# Reshaping a nanobody against a Comamonas DUF4224 protein

The target, a DUF4224 domain-containing protein from Comamonas: MAEFLTSQERRELTGFAWRGKQADWLRSKGLPFKTDGSRLIVLRTHVHQWLAGKKFSGGGGVNLGAIK

The starting nanobody, numbered sequentially along its chain: DVQLVESGGGLVQPGGSLRLSCAASGRTFSRSVMGWFRQAPGKAREFVVAILRSGTAIDAVSLEGRFTISRDNAKNTVYLQINSLRPEDTAVYYCASLVPGSLRPVSTNDAFDYWGQGTLVTVSS

In silico complex, binder last:
Amino acid sequence: MAEFLTSQERRELTGFAWRGKQADWLRSKGLPFKTDGSRLIVLRTHVHQWLAGKKFSGGGGVNLGAIK
Amino acid sequence: DVQLVESGGGLVQPGGSLRLSCAASGRTFSRSVMGWFRQAPGKAREFVVAILRSGTAIDAVSLEGRFTISRDNAKNTVYLQINSLRPEDTAVYYCASLVPGSLRPVSTNDAFDYWGQGTLVTVSS
């Protein structure tokens, strides 16, 4: 099992093809992510936890300070 | 405006198997993330498993792989195969759907947008 969601899995989860819209969706849903250059990184374990009902700290986290 | 209807629950013996079905209305099923939850009497609702549109499953770690999700997009139906049934699997099982593409924030309680009414599984000798 890959540690990160694949590009296809990100599209299926978020419903968007564009990384910017995917990031907007993740932020609106409170799912953590990181950017690494041109890549959007979402951990599988965070998706499992989120689907199970876990609430993550949002808004003011490291992702707001990431590359724009 | 998605309606989810679970079926296939019933009384089964320990060690047995059961297949639950969830029929979905509407045109969003084939793009939706589908999931199963359960709630035992007096306990909090527990995540069981989810499936992406492509068929990739996202399992709950605590369930030891005894639960297998599948989907038939042509029939707008998701299934839950439960093997090696134990008395502690006794619960109401709920189907849920997450419709992708919405930017609306998740409400305080759930990632999933729509929920069925549940089907009861009772495991007893």
């Amino acid at each position: 099992m890959a540690e990160f969601l694949t590009s296809q899995e990100r599209r299926e989860l978020t419903g968007f093809a564009w990384r910017g819209k995917q990031a907007d969706w993740l932020r609106s849903k409170g799912l953590p992510f990181k950017t690494d250059g041109s890549r959007l990184i979402v951990l599988r374990t965070h998706v499992h936890q989120w689907l199970a009902g876990k609430k993550f700290s949002g808004g003011g986290g490291v992702n707001l300070g990431a590359i724009k | 405006d998605v309606q989810l209807v679970e079926s296939g629950g019933g009384l089964v013996q320990p060690g047995g198997s059961l297949r639950l079905s969830c029929a979905a209305s509407g045109r969003t099923f084939s793009r939706s993330v589908m999931g199963w939850f359960r709630q035992a009497p007096g306990k909090a609702r527990e995540f069981v498993v989810a499936i992406l549109r492509s068929g990739t499953a996202i399992d709950a770690v605590s369930l030891e792989g005894r639960f297998t999700i599948s989907r038939d997009n042509a029939k707008n139906t998701v299934y839950l195969q439960i093997n090696s049934l134990r008395p502690e699997d006794t619960a109401v099982y709920y189907c849920a759907s997450l419709v992708p593409g919405s930017l609306r924030p998740v409400s305080t309680n759930d990632a999933f947008d729509y929920w069925g009414q549940g089907t009861l599984v009772t495991v007893s000798s």

The site combined helical target residues, including E12, W25, S28, K29, H48, W50 and L51, with loop residues such as F16 and K55. The binder's CDR2 met target E12, H48 and L51, while framework F47 rested on target L51 and A52. CDR3 covered the rest, its G101 pairing backbone to backbone with target T14.

Every structure and every effect on binding here was computed by a prediction model, not measured. Each candidate was built on the parent sequence, the best design so far, and replaced it only if predicted to bind better.

## The CDR3 loop and its neighbors

The first change was S102M/P105A/F112M, and the predicted hold on the target was neither tighter nor looser. Binder position 102 lost its backbone hydrogen bonds to target W25 and K29, and M112 only grazed target L51, where phenylalanine had packed. New backbone bonds from binder N109 to target K55 and binder A111 to target K29 may have compensated.

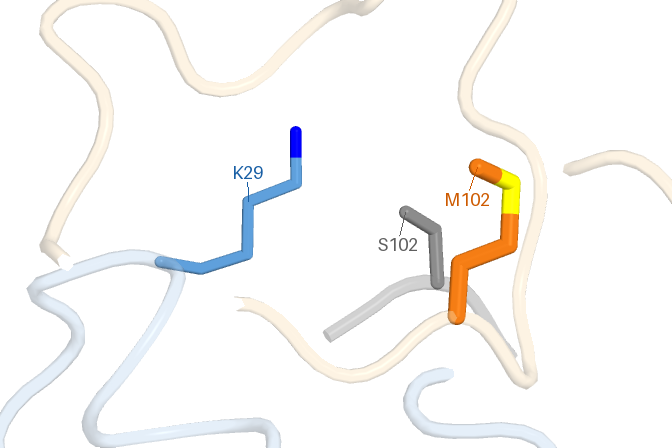
S102M near target K29, with the old side chain gray, the new one orange and target residues blue. In every panel, a dashed line is a polar contact in that particular model; the text counts only contacts that most of the models share.

With S102W/P105T in place, the binder was expected to bind far worse. The model could not place it reliably. Tryptophan may have crowded the spot where binder S102 bonded to target W25 and K29, though losing proline's stiffness could also have mattered.

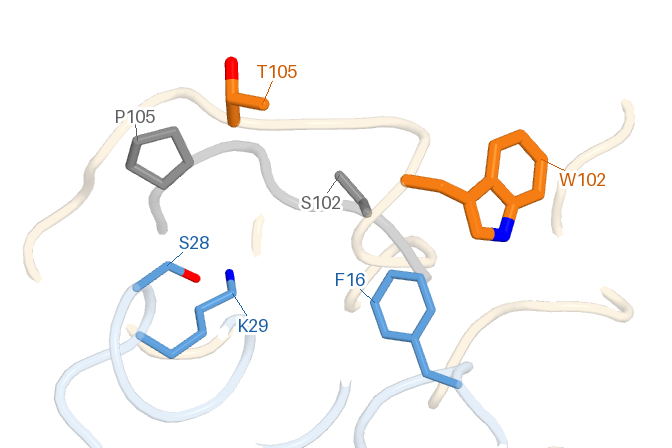
S102W/P105T beside target F16, S28 and K29.

Swapped into the parent sequence, S102N/L103E impaired predicted binding, and the pose became uncertain. Binder L103 had lain against target F16, D24 and W25, an awkward place for glutamate given the rings and the like charge.

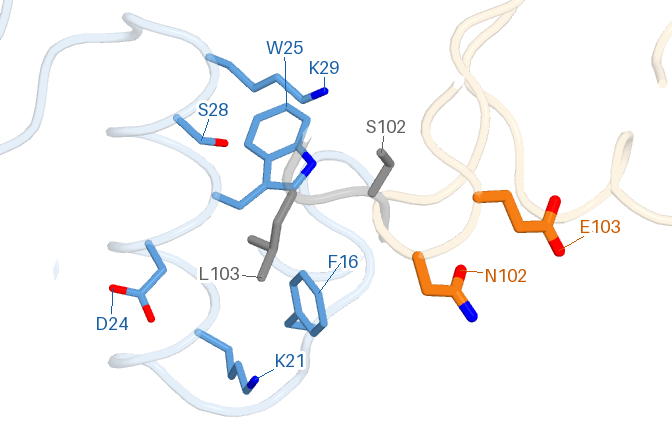
S102N/L103E overlaid on the parent's pose, near target F16, D24 and W25.

Modelled binding with L52N/I58K/P105Y worsened sharply, leaving no trustworthy pose. In CDR2, L52 had touched target E9, and I58 had leaned on target H48 and L51. Lysine seemed ill suited to that greasy contact, but its effect could not be separated from the others.

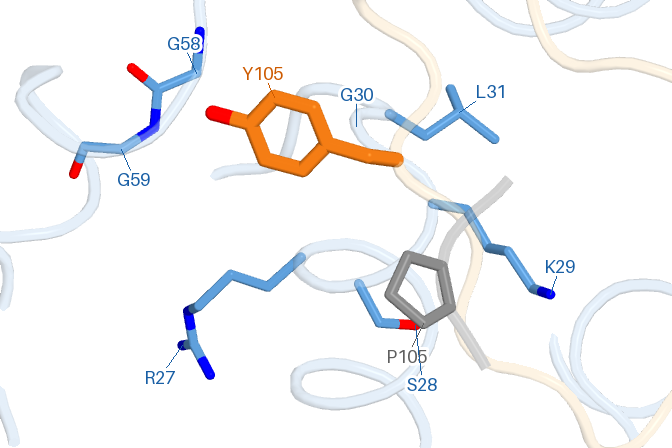
P105Y overlaid on the parent's pose, near target S28, K29 and G30.

Under P100S/A111Y, predicted binding was severely impaired. Binder P100 had skimmed target E12 through G15, and A111 had nestled against target W50 and L51. Tyrosine may not have fitted there, though no dependable structure emerged to show it.

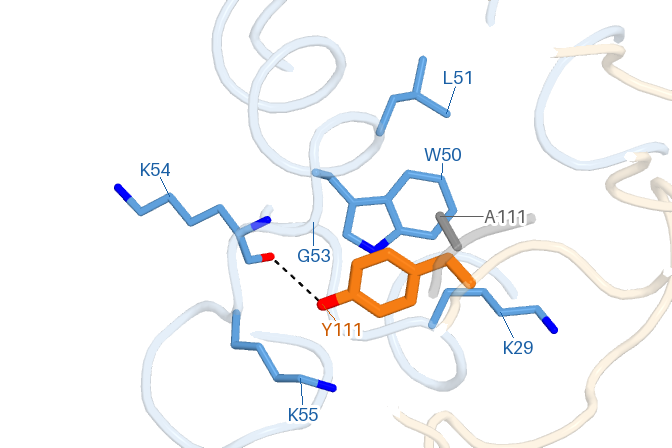
A111Y among target K29, W50, L51 and K55.

## CDR2 at target E12, CDR3 at target L51

Next came S54K/F112W, and the computed hold was tighter. Binder K54 kept the backbone bond to target E12 and traded serine's side-chain bond for packing, bringing a positive charge near the acid. W112 still packed on target L51 and added a hydrogen bond to its backbone, which an indole NH can donate and phenylalanine cannot. Either could have helped, and the pair entered the parent sequence.

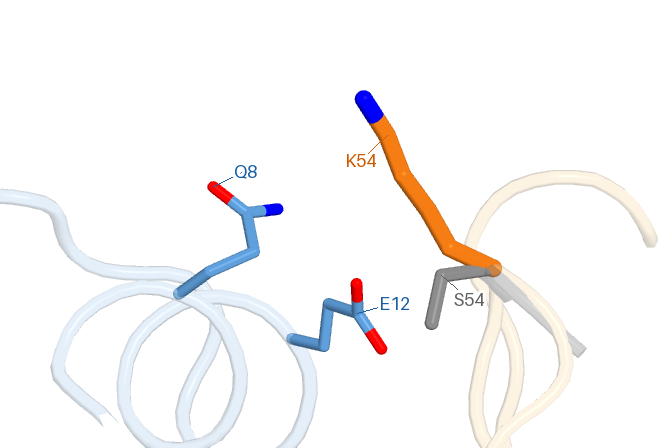
S54K beside target Q8 and E12.

Carrying A111P/W112Y, the binder was predicted to bind worse. P111 still met target W50, and Y112 preserved both the bond and the packing at target L51. However, the pose shifted, and binder F47 came away from target H48 and L51, perhaps outweighing a new salt bridge from binder D113 to target K29.

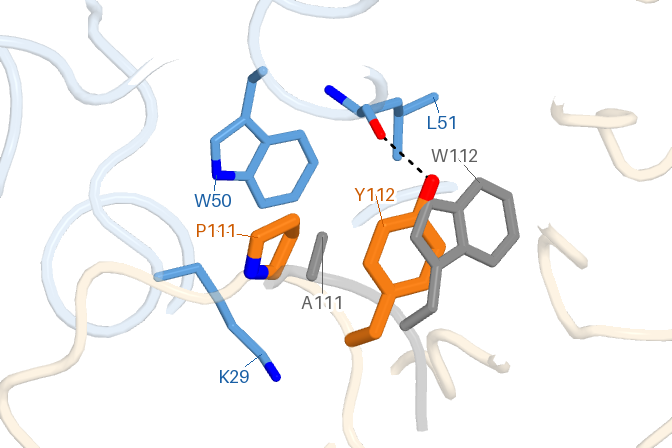
A111P/W112Y with target K29, W50 and L51.

Introducing L52T boosted predicted binding. Leucine had pressed against target E9 and E12, whereas threonine made no lasting contact. The binder resettled: K54 formed a salt bridge with target E12, L98 reached target W25, and D110 paired backbones with target K29. Removing a greasy side chain from beside the acids plausibly allowed this, and T52 was carried forward.

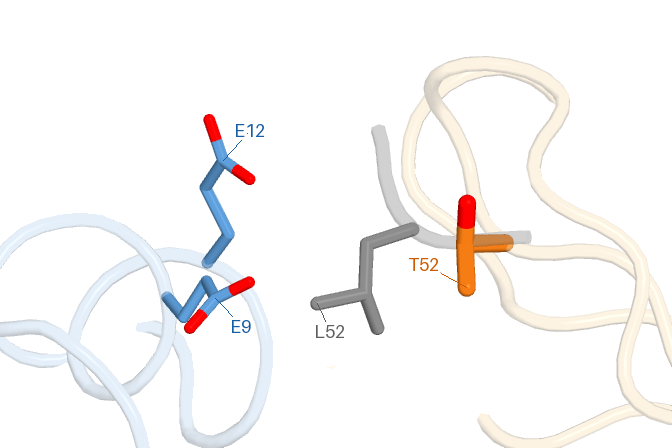
L52T next to target E9 and E12.

Computed binding with W112M fell steeply, and no reliable pose remained. Methionine could supply neither the flat ring nor the hydrogen bond that tryptophan offered target L51. It had been tolerated in the first candidate, so the cost apparently depended on the surrounding sequence.

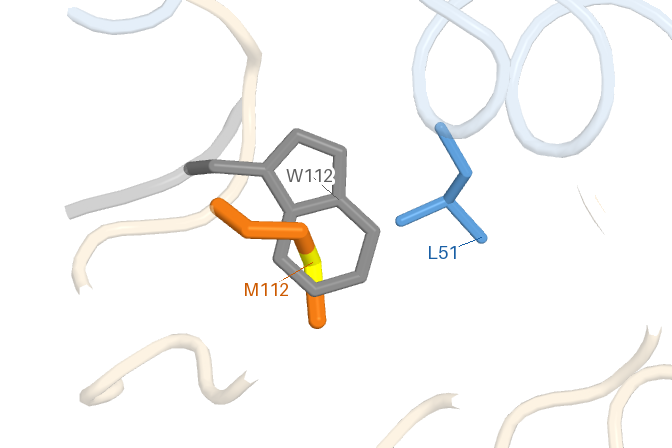
W112M beside target L51.

## CDR3 along target W25 and K29

Binding under S102D/R104G was predicted to be impaired. Binder position 102 went from brushing target W25 and K29 to brushing target F16, and position 104 had no stable contact before or after. These contacts did not explain the decline.

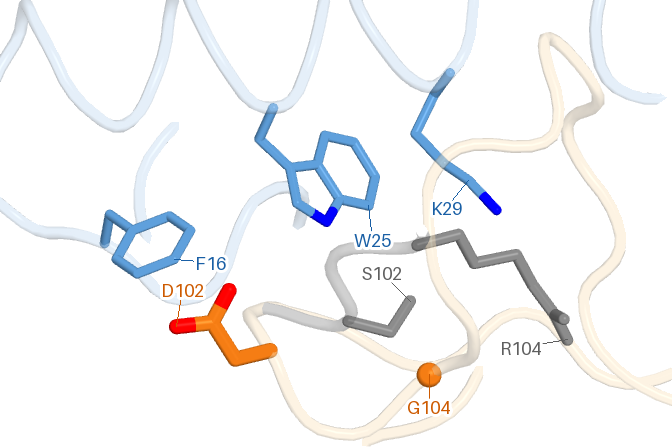
S102D/R104G near target F16, W25 and K29.

The change R53G/S102G/A111G left the predicted hold much looser. Binder position 53 let go of target E12, G102 only skimmed the target, and G111 kept its backbone bond to target K29 but no longer packed on W50 and L51. Binder N109 and D110 also lost their links to target K55. The glycines probably both removed useful surface and slackened the loops.

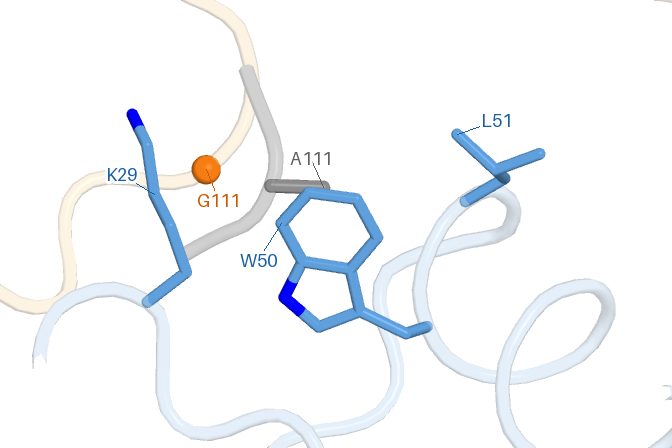
A111G with target K29, W50 and L51.

With S102K/L103G/P105N, the binder was expected to bind much worse. K102 made a backbone bond to target W25, but G103 lost leucine's light touch on target F16, and N105 stayed clear of the target. Binder D110 also lost its backbone pairing with target K29. Such modest differences hardly accounted for the drop, so loop shape may have been involved.

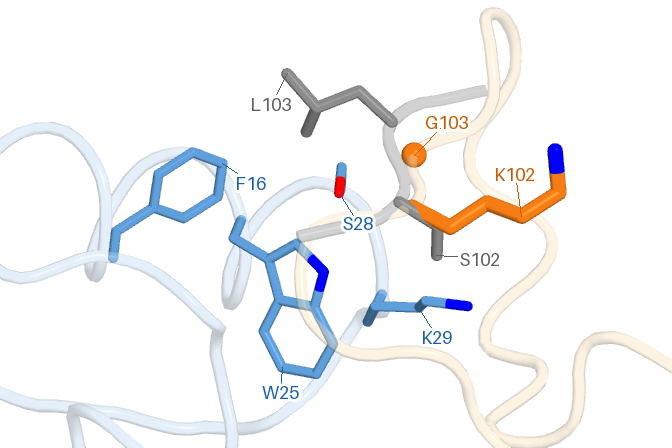
S102K/L103G near target F16, W25, S28 and K29.

Placed in the parent sequence, K54Y/L103M/D113Q badly impaired modelled binding, with no settled pose. Binder L103 had been only a marginal contact, but K54 and D113 had formed salt bridges with target E12 and K29. Neutralizing both was a plausible cause.

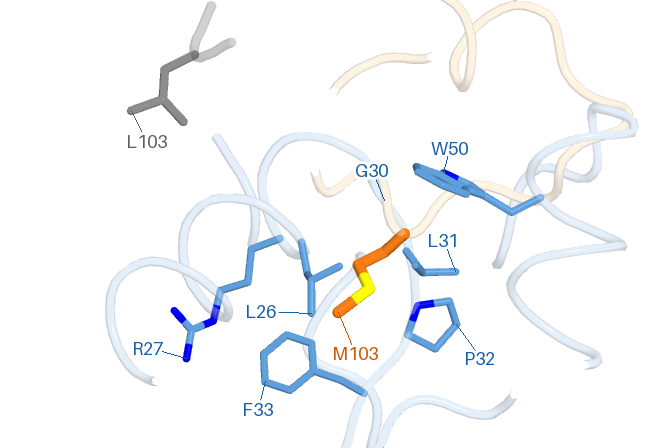
L103M overlaid on the parent's pose, near target R27, L31 and W50.

Predicted binding with S107N/A111D worsened greatly, and the binder's placement became doubtful. S107 had packed on target S28 and bonded to its backbone. Aspartate at 111 would have put a charge against hydrophobic target W50 and L51, although the asparagine may have shared the blame.

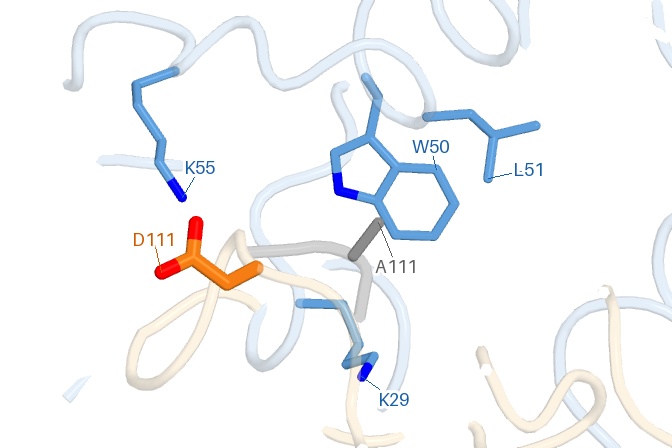
A111D overlaid on the parent's pose, near target K29, W50 and L51.

## Around target S28, K55 and the neighboring surface

Under N109K, computed binding was heavily impaired, without a credible pose. Binder N109 had bonded through its backbone to target K55. Lysine could in principle keep that bond, so the old contact did not explain the result.

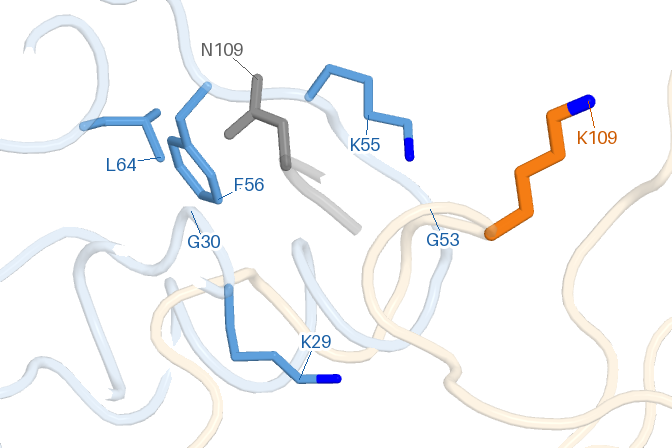
N109K overlaid on the parent's pose, near target K29, G30 and K55.

The change S107Y made the expected hold far looser, and the model found no convincing arrangement. Serine's small hydroxyl had reached the backbone of target S28, and a bulky ring probably could not take its place.

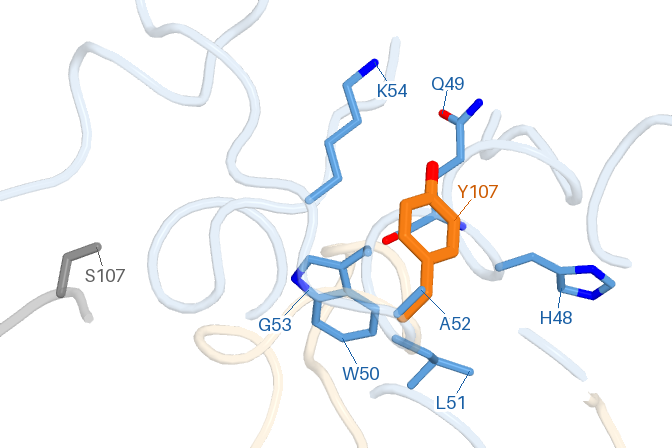
S107Y overlaid on the parent's pose, near target W50, L51 and A52.

Given L98S/P100Y/W112F, the binder was predicted to bind far worse, again with an unreliable pose. Serine shortened the side chain that had packed on target W25 and W50, tyrosine added bulk near target T14, and phenylalanine lacked the donor for target L51's backbone. Any of these could have hurt.

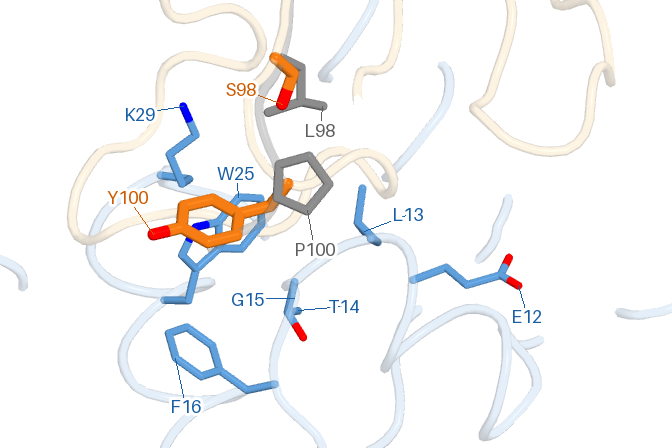
L98S/P100Y overlaid on the parent's pose, near target T14, F16 and W25.

On its own, S102D did not appreciably alter predicted binding, so the parent sequence stood. Aspartate packed on target G15 instead of grazing target W25 and K29, while binder D110 lost its backbone pairing with target K29. This implicated R104G, alone or in combination, in the earlier decline with S102D/R104G.

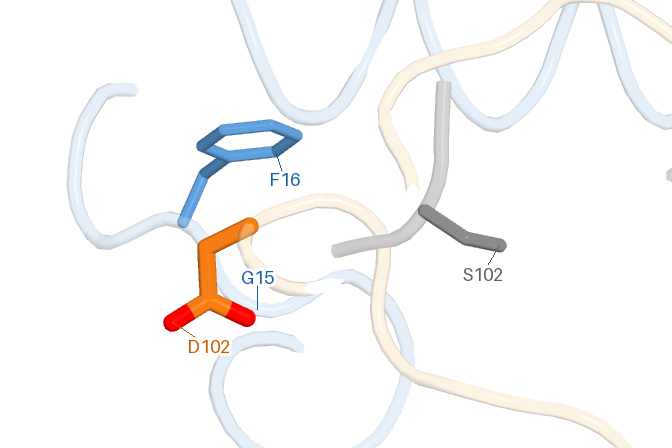
S102D near target G15 and F16, with the old binder overlaid on the new pose.

Modelled binding with K54H/P105G/N109K improved. Binder H54 replaced the salt bridge to target E12 with a hydrogen bond and packing. K109 kept the backbone bond to target K55 and added a bond to target R27's backbone, while G105 lightly touched target K29. Since N109K alone had fared so poorly, its partners apparently accommodated it, perhaps through glycine's flexibility. All three were kept.

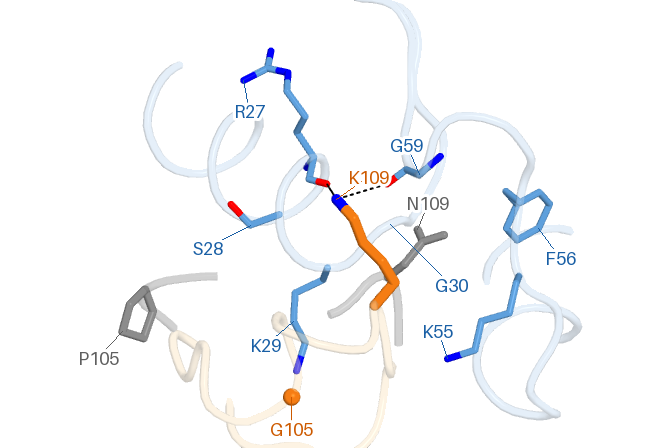
P105G/N109K among target R27, S28, K29 and K55.

## What the target wants

That candidate was the best overall, differing from the start by L52T/S54H/P105G/N109K/F112W. It had a confidently modelled interface and was predicted to bind far better than the starting nanobody.

Its sequence: DVQLVESGGGLVQPGGSLRLSCAASGRTFSRSVMGWFRQAPGKAREFVVAITRHGTAIDAVSLEGRFTISRDNAKNTVYLQINSLRPEDTAVYYCASLVPGSLRGVSTKDAWDYWGQGTLVTVSS

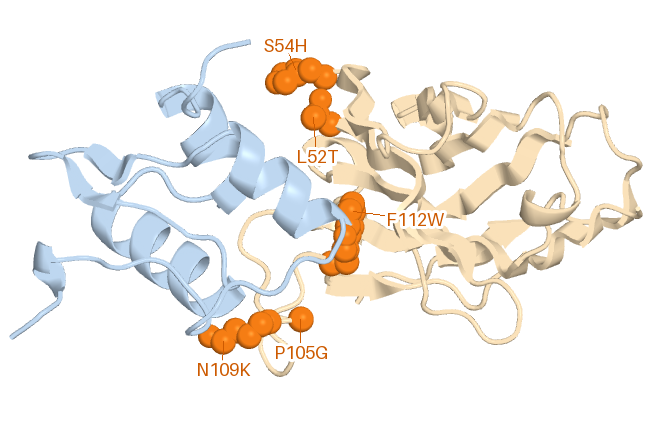
The final complex, with the target pale blue, the binder pale orange and changed side chains as orange spheres.

The predictions favored hydrophobic cover for target W25, W50 and L51, supplied by binder F47, L98, L103, a compact A111 and W112, whose ring could also donate a hydrogen bond. At target E12, they favored R53 with a lysine or histidine at binder position 54, and threonine over leucine at 52. Acidic binder D110 and D113 answered target K55 and K29, while CDR3's backbone bonded to target T14, W25, K29 and K55.

The predictions argued against methionine in place of binder W112 and tyrosine in place of S107. Candidates that put bulk, charge or glycine at 111, or stripped L103 of its hydrophobic side chain, also fared poorly, though always alongside other changes. Lysine at 109 was favored only together with H54 and G105, so those changes were best treated as a set.